The target was UDP-3-O-[3-hydroxymyristoyl] glucosamine N-acyltransferase from Microbacterium, or possibly one domain of it.

Target sequence: MGKNYVDIENERGETLRYRKHSNGRGLIAHGAKVHASAMIEAGAYIEPGAHVGAGARIGHGVWVEHDATIGPDVLIAPHAHIASQAAIGAGAKIGVRTYIGERAQVAIGSLIGDDETIQDGEHVATDRRGLRLAA

Starting binder sequence: MTIEELKERIEYYFDVAANNSGEYADDIRIAAENGRVALEMLLKEEDKKSPKAQHFIAFIKLVLRFAESRLKELEAQ

Predicted complex (target, then binder):
């Protein structure tokens, strides 16, 4: 029986194991926690320590870095980048090619548009139209 | 070429590599070669030190490692 995983050596010489997710063909690193109902498209990568909640949908070409938390029912459009330790609140929507910085926090239900940059450590909340709310 | 145009080219080639859309080593090798060229171009850009650029560079390197792993798999068949 063939292998259901691929081992990759990172830049620090550590070997990381990835396997394809059962709901979609995206790659899930050992040590990540991805709910079975989450959809992880092919070409997406979920790194160690990351958490992806029930019903989330992660588009192709998305990189969810280590220890990031993706809440339930979150939508992440293709080619977005969720940097390490970022937290995306339940039901939020992240646009295509958008960068969510390290340790950034996106409030529940927020709508972050395409090609946006949320800075490292930034806390963002929007109304249902995507307009930023005062901090 | 703008950094955003370069990112679109890289995304295309890495989607090819990641999705195994090419059954043949040649397709994956071409994608990896273009990715390495793109990485070299990004490392010369003036804004390469921004957090966003640094994370994108790291992602390119990760995907290149996956492409190399896939090539070894195909060449062993």
């Amino acid at each position: 029986m063939g292998k259901n995983y691929v081992d990759i050596e990172n830049e620090r010489g550590e070997t990381l194991r990835y396997r394809k997710h059962s709901n979609g063909r995206g790659l899930i690193a050992h040590g990540a926690k991805v709910h079975a109902s989450a959809m992880i498209e092919a070409g997406a990568y979920i790194e160690p320590g990351a958490h992806v909640g029930a019903g989330a949908r992660i588009g192709h070409g998305v990189w969810v870095e280590h220890d990031a938390t993706i809440g339930p029912d979150v939508l992440i459009a293709p080619h977005a980048h969720i940097a390490s330790q970022a937290a995306i609140g339940a039901g939020a929507k992240i646009g295509v090619r958008t960068y969510i910085g390290e340790r950034a926090q996106v409030a529940i239900g927020s709508l972050i548009g395409d090609d946006e940059t949320i800075q490292d450590g930034e806390h963002v909340a929007t109304d249902r139209r995507g307009l930023r709310l005062a901090a | 070429m703008t950094i955003e145009e370069l990112k679109e080219r890289i995304e295309y080639y890495f989607d090819v590599a990641a999705n195994n859309s090419g059954e043949y080593a040649d397709d994956i090798r071409i994608a990896a070669e273009n990715g390495r060229v793109a990485l070299e171009m990004l490392l010369k850009e003036e804004d390469k030190k921004s957090p966003k650029a640094q994370h994108f560079i790291a992602f390119i390197k990760l995907v290149l490692r996956f492409a190399e792993s896939r090539l070894k798999e195909l060449e062993a068949q």

Nothing was measured at the bench, and every structure and effect on binding described here was predicted by a model.

In the first step, Asn19Pro was predicted to improve binding. Binder Asn19, in the loop after helix 1, had no consistent contact with the target, and the proline only grazed target Tyr45. Elsewhere, binder Phe14 settled against target His79, binder Glu4 no longer sat near the like-charged target Asp115, and binder Arg65 stopped packing on target Glu11. Proline restricts the backbone, so it may have helped by steadying the loop. This variant became the parent sequence.

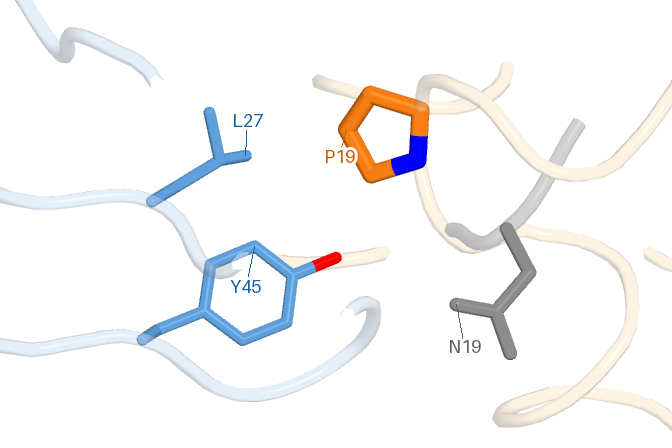
Asn19Pro is shown near target Leu27 and Tyr45, with the old binder laid onto the new pose, the old side chain gray, the new one orange and target residues blue. In every panel, a dashed line is a polar contact in that particular model; the text counts only contacts that most of the models share.

The Pro19Lys + Lys61Glu + Phe66Ile variant's predicted affinity for the target decreased. Lys19 lost the proline's light touch on target Tyr45, and Glu61, on helix 3, brought a negative charge close to target Glu11. Further along that helix, Phe66 had lain against target Val6, Ile8, Tyr18, Leu27 and Tyr45, whereas the smaller isoleucine no longer reached Val6 or Tyr18. Any of these changes could have contributed, and new hydrogen bonds from binder Asp15 and Ser69 evidently did not compensate. The parent sequence was kept.

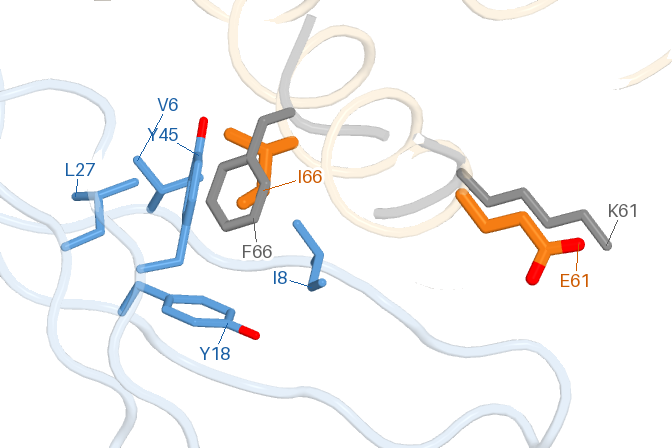
Phe66Ile and Lys61Glu are shown with target Val6, Ile8, Tyr18, Leu27 and Tyr45.

Engineered into the parent sequence, the His55Arg mutation greatly loosened predicted binding. From helix 3, His55 had hydrogen-bonded to target Glu65 and Glu102 while packing against them and against His81 and Tyr99. Arginine kept only the packing on His81 and Tyr99, and binder Lys52 lost its hydrogen bond to target Thr117. A positive side chain might seem ideal beside glutamates, but in this setting it formed no salt bridge with them, so the likely cost was polar bonds lost without replacement. The mutation was set aside.

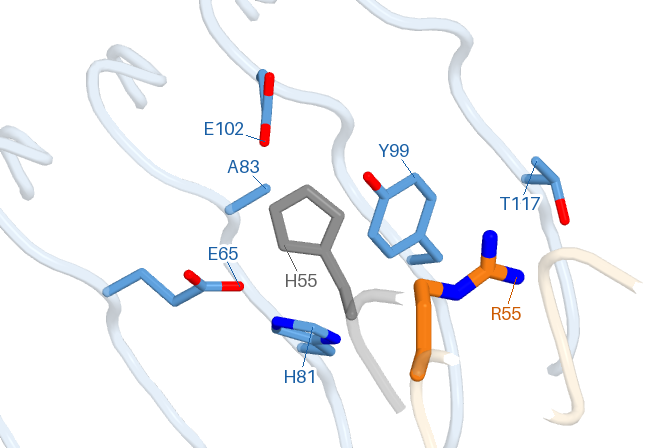
His55Arg is shown among target Glu65, His81, Ala83, Tyr99, Glu102 and Thr117.

With Phe66Leu, predicted binding went down sharply, and the binder could no longer be placed on the target with confidence. Leucine is hydrophobic, but it lacks the broad, flat ring that had spanned target Val6, Ile8, Tyr18, Leu27 and Tyr45. This patch on the target's strands seemed to need size and shape as well as a nonpolar partner, and Phe66 stayed.

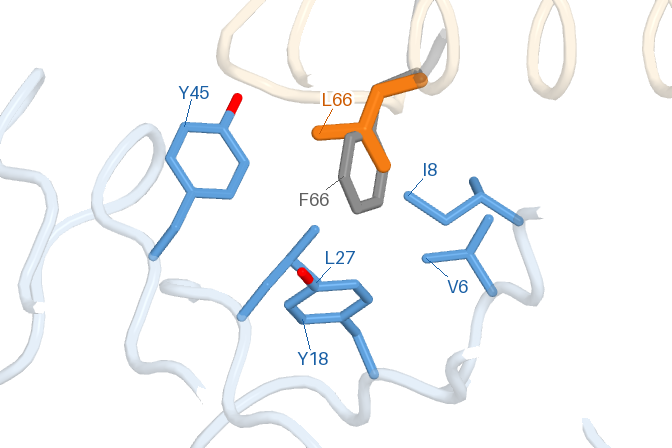
Phe66Leu is shown against target Val6, Ile8, Tyr18, Leu27 and Tyr45.

Phe66Ile on its own was predicted to impair binding severely. It also left no reliable pose, consistent with a compact, branched side chain covering the patch poorly. The same mutation had kept a pose alongside Pro19Lys + Lys61Glu, and the contacts did not explain that difference. In neither setting did isoleucine match the parent sequence, which remained unchanged.

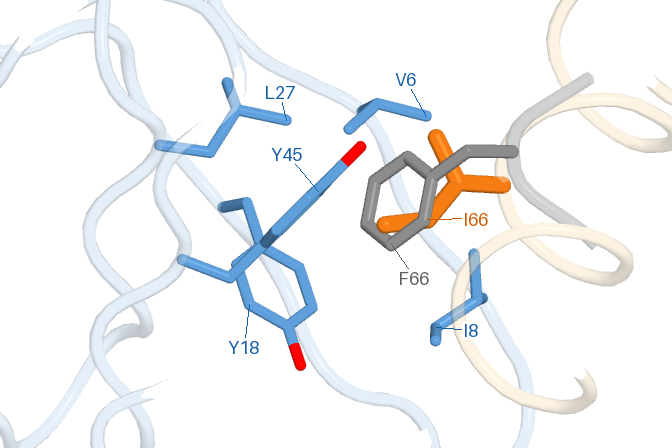
Phe66Ile is shown with target Val6, Ile8, Tyr18, Leu27 and Tyr45.

The Glu11Tyr + Pro19Ile + Phe59Met variant's computed affinity decreased steeply, and its position on the target became uncertain. Binder Glu11, on helix 1, had formed a salt bridge with target Arg97, which neutral tyrosine cannot do. Pro19Ile removed the loop proline, and Phe59Met put a flexible chain in place of a helix 3 ring that had rested on target Tyr45, Gly61 and Trp63. These possible costs could not be separated, and none of the mutations was kept.

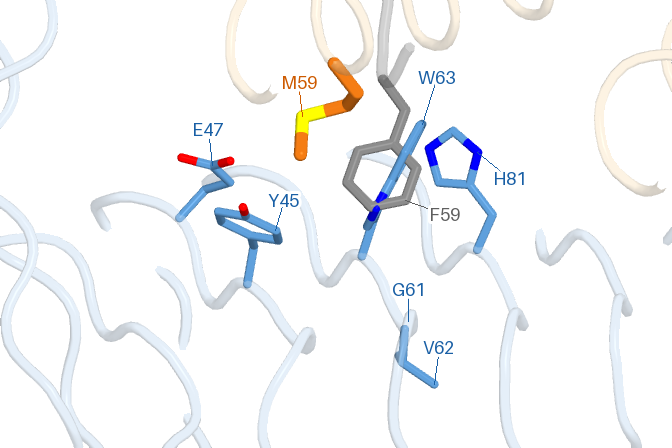
Phe59Met is shown near target Tyr45, Glu47, Gly61, Val62, Trp63 and His81.

Introduced into the parent sequence, Asp15Glu + Ala18Glu + Leu62Phe greatly weakened modelled binding and left no dependable pose. Binder Asp15 had only brushed target His60 and His79. Ala18, in the loop, had packed against target Gly43, and Leu62, on helix 3, against target Trp63. All the replacements were larger, so crowding was a plausible cause, particularly where alanine had allowed a close approach to glycine. The variant was discarded.

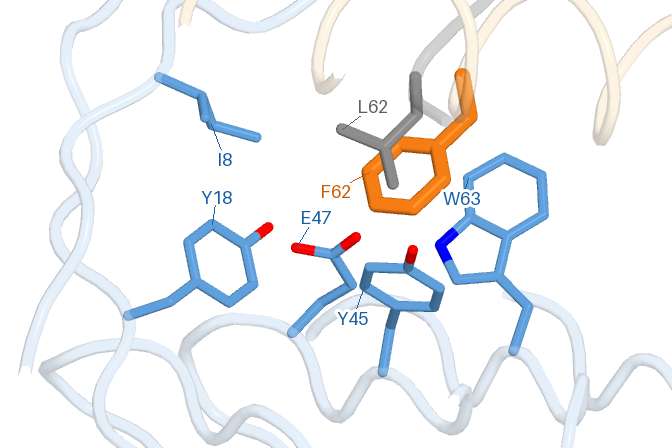
Leu62Phe is shown with target Ile8, Tyr18, Tyr45, Glu47 and Trp63.

With Ala17Arg + Asn20Gln + Phe56Tyr, expected binding fell a long way, and no convincing complex emerged. The original residues had made only glancing contacts: Ala17 at the end of helix 1 with target Tyr45, Asn20 in the loop with target Lys20, and Phe56 on helix 3 with target His81. Such light contacts did not explain the loss, although added bulk or a disturbed binder fold might have. The parent sequence stood.

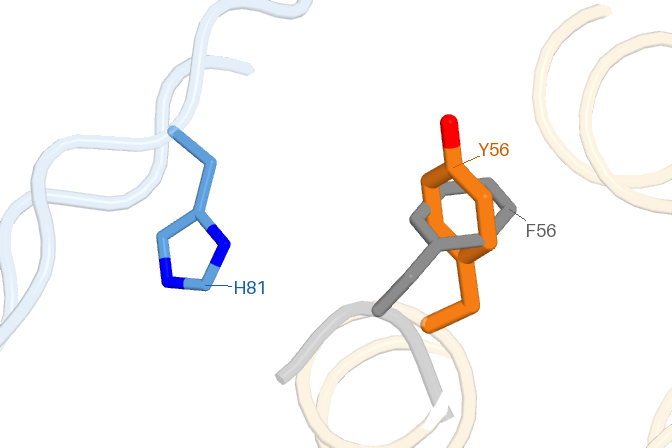
Phe56Tyr is shown beside target His81.

Phe56Gln + Leu62Phe + Arg65Phe badly impaired predicted binding, leaving the binding mode unresolved. On helix 3, binder Arg65 had packed on target Ile8 and formed a salt bridge with target Glu11. Phenylalanine could offer nonpolar surface but no charge. The variant also removed the ring near target His81 and again enlarged Leu62 beside target Trp63. Leu62Phe had not been tried alone, so its share remained unknown, and the set was dropped.

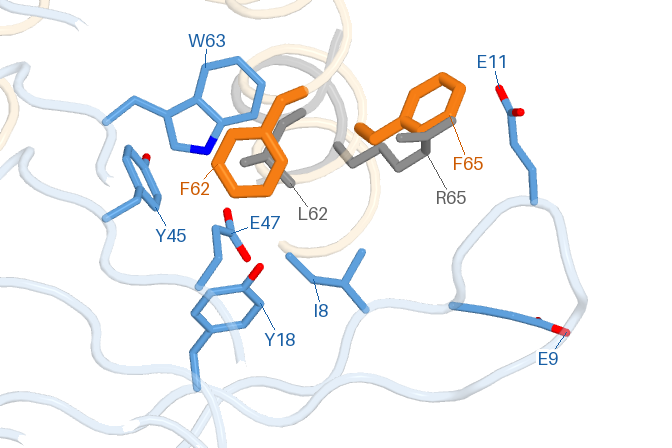
Leu62Phe and Arg65Phe are shown with target Ile8, Glu9, Glu11, Tyr18, Tyr45, Glu47 and Trp63.

The Pro51Asp + Phe56Leu + Phe66Tyr variant's predicted affinity dropped markedly, with no trustworthy pose. Binder Pro51, at the start of helix 3, had lightly touched target Tyr99 and Asp120, so an aspartate there risked repulsion from Asp120. Leu56 gave up the ring near target His81. Tyr66 kept its ring but added a hydroxyl, which may have been hard to accommodate against target Val6, Ile8 and Leu27. No single mutation could be blamed, and none was retained.

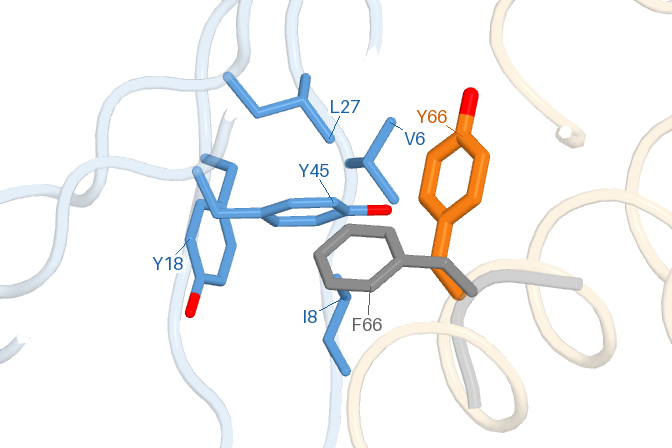
Phe66Tyr is shown facing target Val6, Ile8, Tyr18, Leu27 and Tyr45.

Built into the parent sequence, Lys52Glu + Gln54Glu + Phe66Arg loosened computed binding drastically, and the pose became unreliable. On helix 3, Lys52 had lain along target Tyr99 and hydrogen-bonded to target Thr117, while Gln54 had no regular partner. The new glutamates added negative charge near an already acidic part of the target, and Arg66 presented a charge to the hydrophobic patch. Either could have been costly, and the parent sequence was kept.

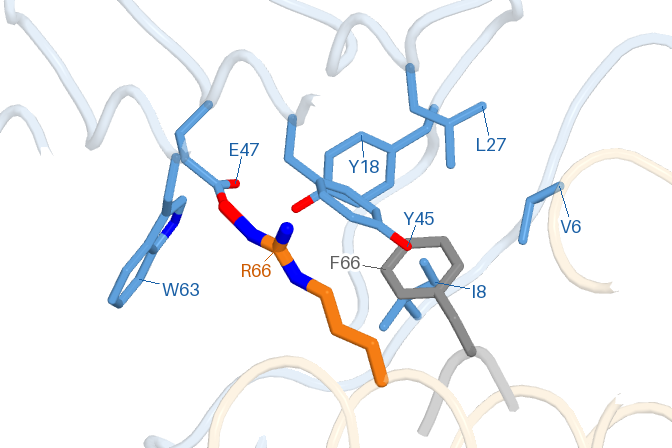
Phe66Arg is shown with target Val6, Ile8, Tyr18, Leu27, Tyr45, Glu47 and Trp63.

With Phe59Leu, modelled binding went down heavily, and no well-defined pose remained. Because this mutation came alone, it showed that binder Phe59 mattered in its own right. Its ring had packed against target Tyr45, Gly61 and Trp63, and leucine presumably could not supply the same broad contact with the aromatic side chains. Phe59 was retained.

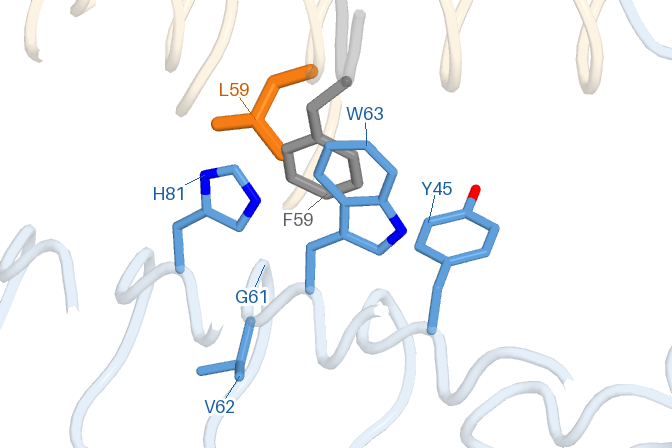
Phe59Leu is shown near target Tyr45, Gly61, Val62, Trp63 and His81.

Met41Glu + His55Arg + Ala58Leu was predicted to improve binding greatly. The pose shifted, and Arg55 now formed salt bridges with target Glu65 and Glu102 while packing on Tyr99 and Glu102. Leu58, on helix 3, offered target Trp63 more nonpolar surface than alanine had. On helix 2, where Met41 had made no lasting contact, Glu41 packed against target Arg97, though it also lay near the like-charged Asp115. Binder Glu23 and Tyr24 reached target Gly2, and Tyr24 hydrogen-bonded to the backbone of target Lys3. In exchange, binder Phe14 left target His79, Phe59 left target Gly61, and Phe66 left target Tyr18.

Since His55Arg alone had done poorly, its companions may have favored a pose in which arginine could reach the glutamates, but their separate contributions were unknown. All three mutations were carried into the new parent sequence.

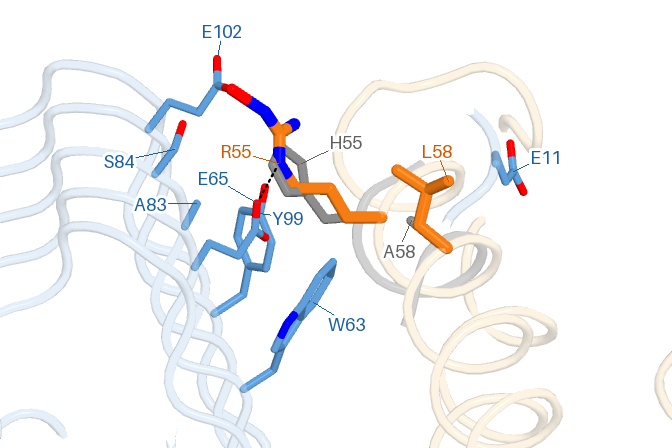
His55Arg and Ala58Leu are shown with target Glu11, Trp63, Glu65, Ala83, Ser84, Tyr99 and Glu102.

The Val16Ile + Ala18Ser + Leu58Lys variant's expected affinity decreased greatly relative to that new parent sequence. Position 16, on helix 1, had no steady contact before or after, and Ser18 just brushed target Gly43. Lys58 still packed on target Trp63 and added a salt bridge with target Glu65, but binder Lys52 lost its packing on target Tyr99, and binder Glu23 left target Gly2. Lysine may have competed with Arg55 for Glu65, although the contacts did not settle the cause. The variant was not kept, despite its extra salt bridge.

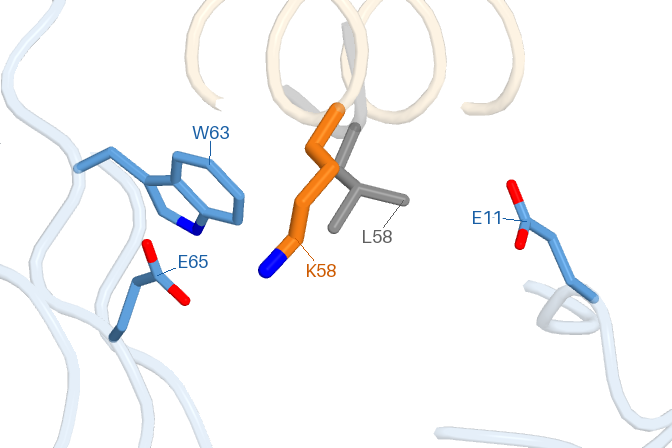
Leu58Lys is shown beside target Glu11, Trp63 and Glu65.

Engineered into the parent sequence, Phe56Tyr + Phe59Pro + Leu62His severely loosened predicted binding, with no credible pose. In the parent sequence, Phe56 packed on target His81, Phe59 on target Tyr45, Trp63 and His81, and Leu62 on target Ile8, Tyr45 and Trp63. The mutations made this hydrophobic face more polar, and a proline in the middle of helix 3 could also have bent the helix. The original residues stayed.

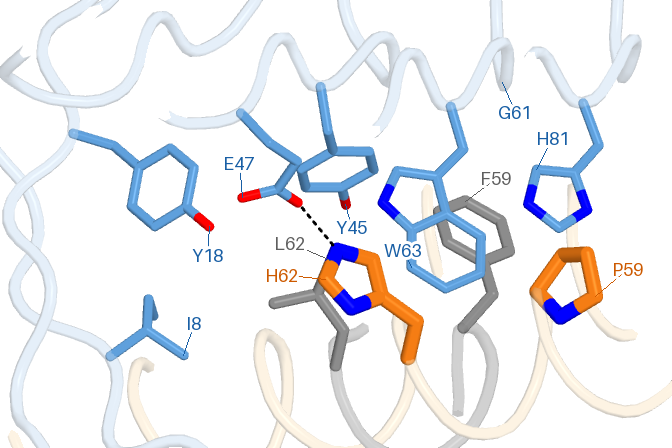
Leu62His and Phe59Pro are shown with target Ile8, Tyr18, Tyr45, Glu47, Gly61, Trp63 and His81.

With Lys52Gln + Arg55Glu + Phe59Ser, computed binding went down steeply, and the binder's placement became doubtful. Glu55 put a negative charge where arginine had paired with target Glu65 and Glu102, presumably turning attraction into repulsion. Ser59 removed the ring against target Tyr45 and Trp63, and Gln52 shortened and neutralized the side chain that had met target Tyr99 and Thr117. These effects could not be disentangled, and the set was rejected.

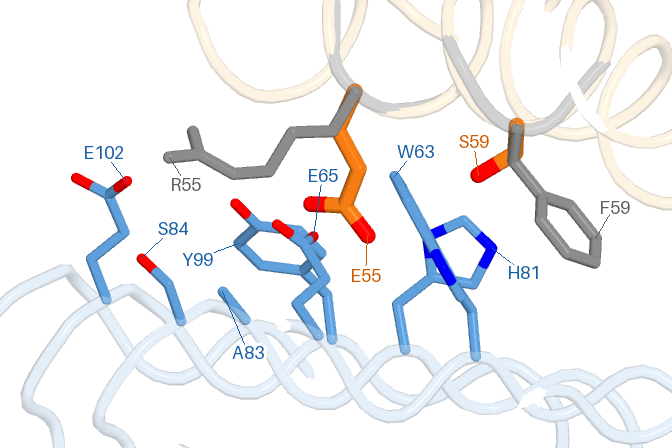
Arg55Glu and Phe59Ser are shown on the earlier design's pose, near target Trp63, Glu65, His81, Tyr99 and Glu102.

Lys44Tyr + Lys52Glu + Arg65Asn was predicted to impair binding greatly, and gave no reliable complex. Replacing Lys44, on helix 2, removed a positive charge near target Arg97, which in principle should have helped. However, Glu52 reversed the charge of the lysine beside target Tyr99 and Thr117. Asn65 was also much shorter than the arginine that had stretched along target Ile8, Asn10 and Glu11 and hydrogen-bonded to the Glu9 backbone. Those changes may have outweighed any relief, and the parent sequence was unchanged.

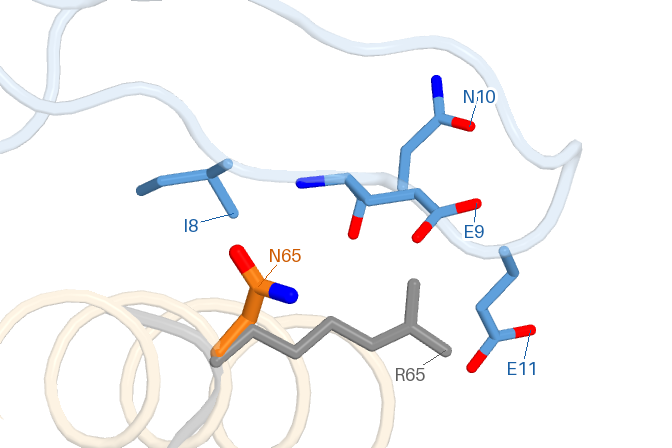
Arg65Asn is shown on the earlier design's pose, with target Ile8, Glu9, Asn10 and Glu11.

The best design overall carried Asn19Pro + Met41Glu + His55Arg + Ala58Leu. It was predicted to bind far better than the starting binder, with a confidently modelled interface.

Final binder sequence: MTIEELKERIEYYFDVAAPNSGEYADDIRIAAENGRVALEELLKEEDKKSPKAQRFILFIKLVLRFAESRLKELEAQ

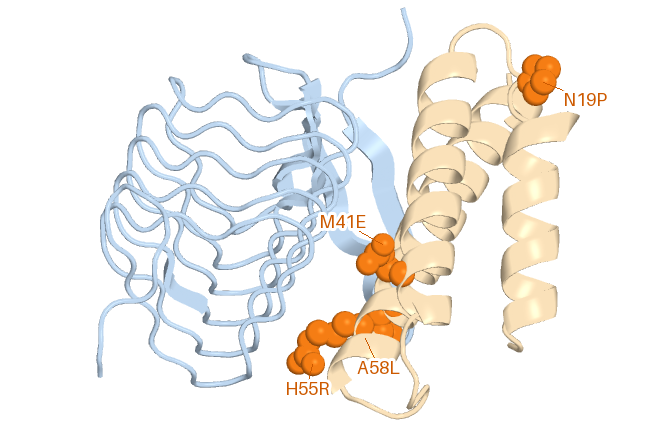
The whole final complex is shown with the target pale blue, the binder pale orange and the side chains that differ from the start as orange spheres.

For this target, the predictions favored a hydrophobic face on binder helix 3, built around Phe66 against target Val6, Ile8, Leu27 and Tyr45, and Phe59 against target Tyr45, Trp63 and His81. Single mutations to aliphatic side chains were very costly at both positions. Binder Phe56, Leu58, Leu62 and Val63 completed this face, though their individual roles were not isolated.

Around that core, the predictions favored long, positive side chains: binder Lys52 at target Tyr99 and Thr117, Arg55 at target Glu65 and Glu102, Lys61 at target Glu11, and Arg65 along target Ile8 to Glu11. Arg55 was favored only in company with Glu41 and Leu58, so matching charge appeared to need the right geometry too. Proline was preferred at binder position 19, and the nearby Tyr24 extended the interface to the target's N terminus.

The changes to avoid, as modelled, were above all the loss of either central phenylalanine. With less certainty, since they came only in combinations, the predictions also disfavored acidic residues at binder positions 52, 55 and 61, polar or charged groups in the hydrophobic face, a larger ring in place of Leu62, and proline in the middle of helix 3.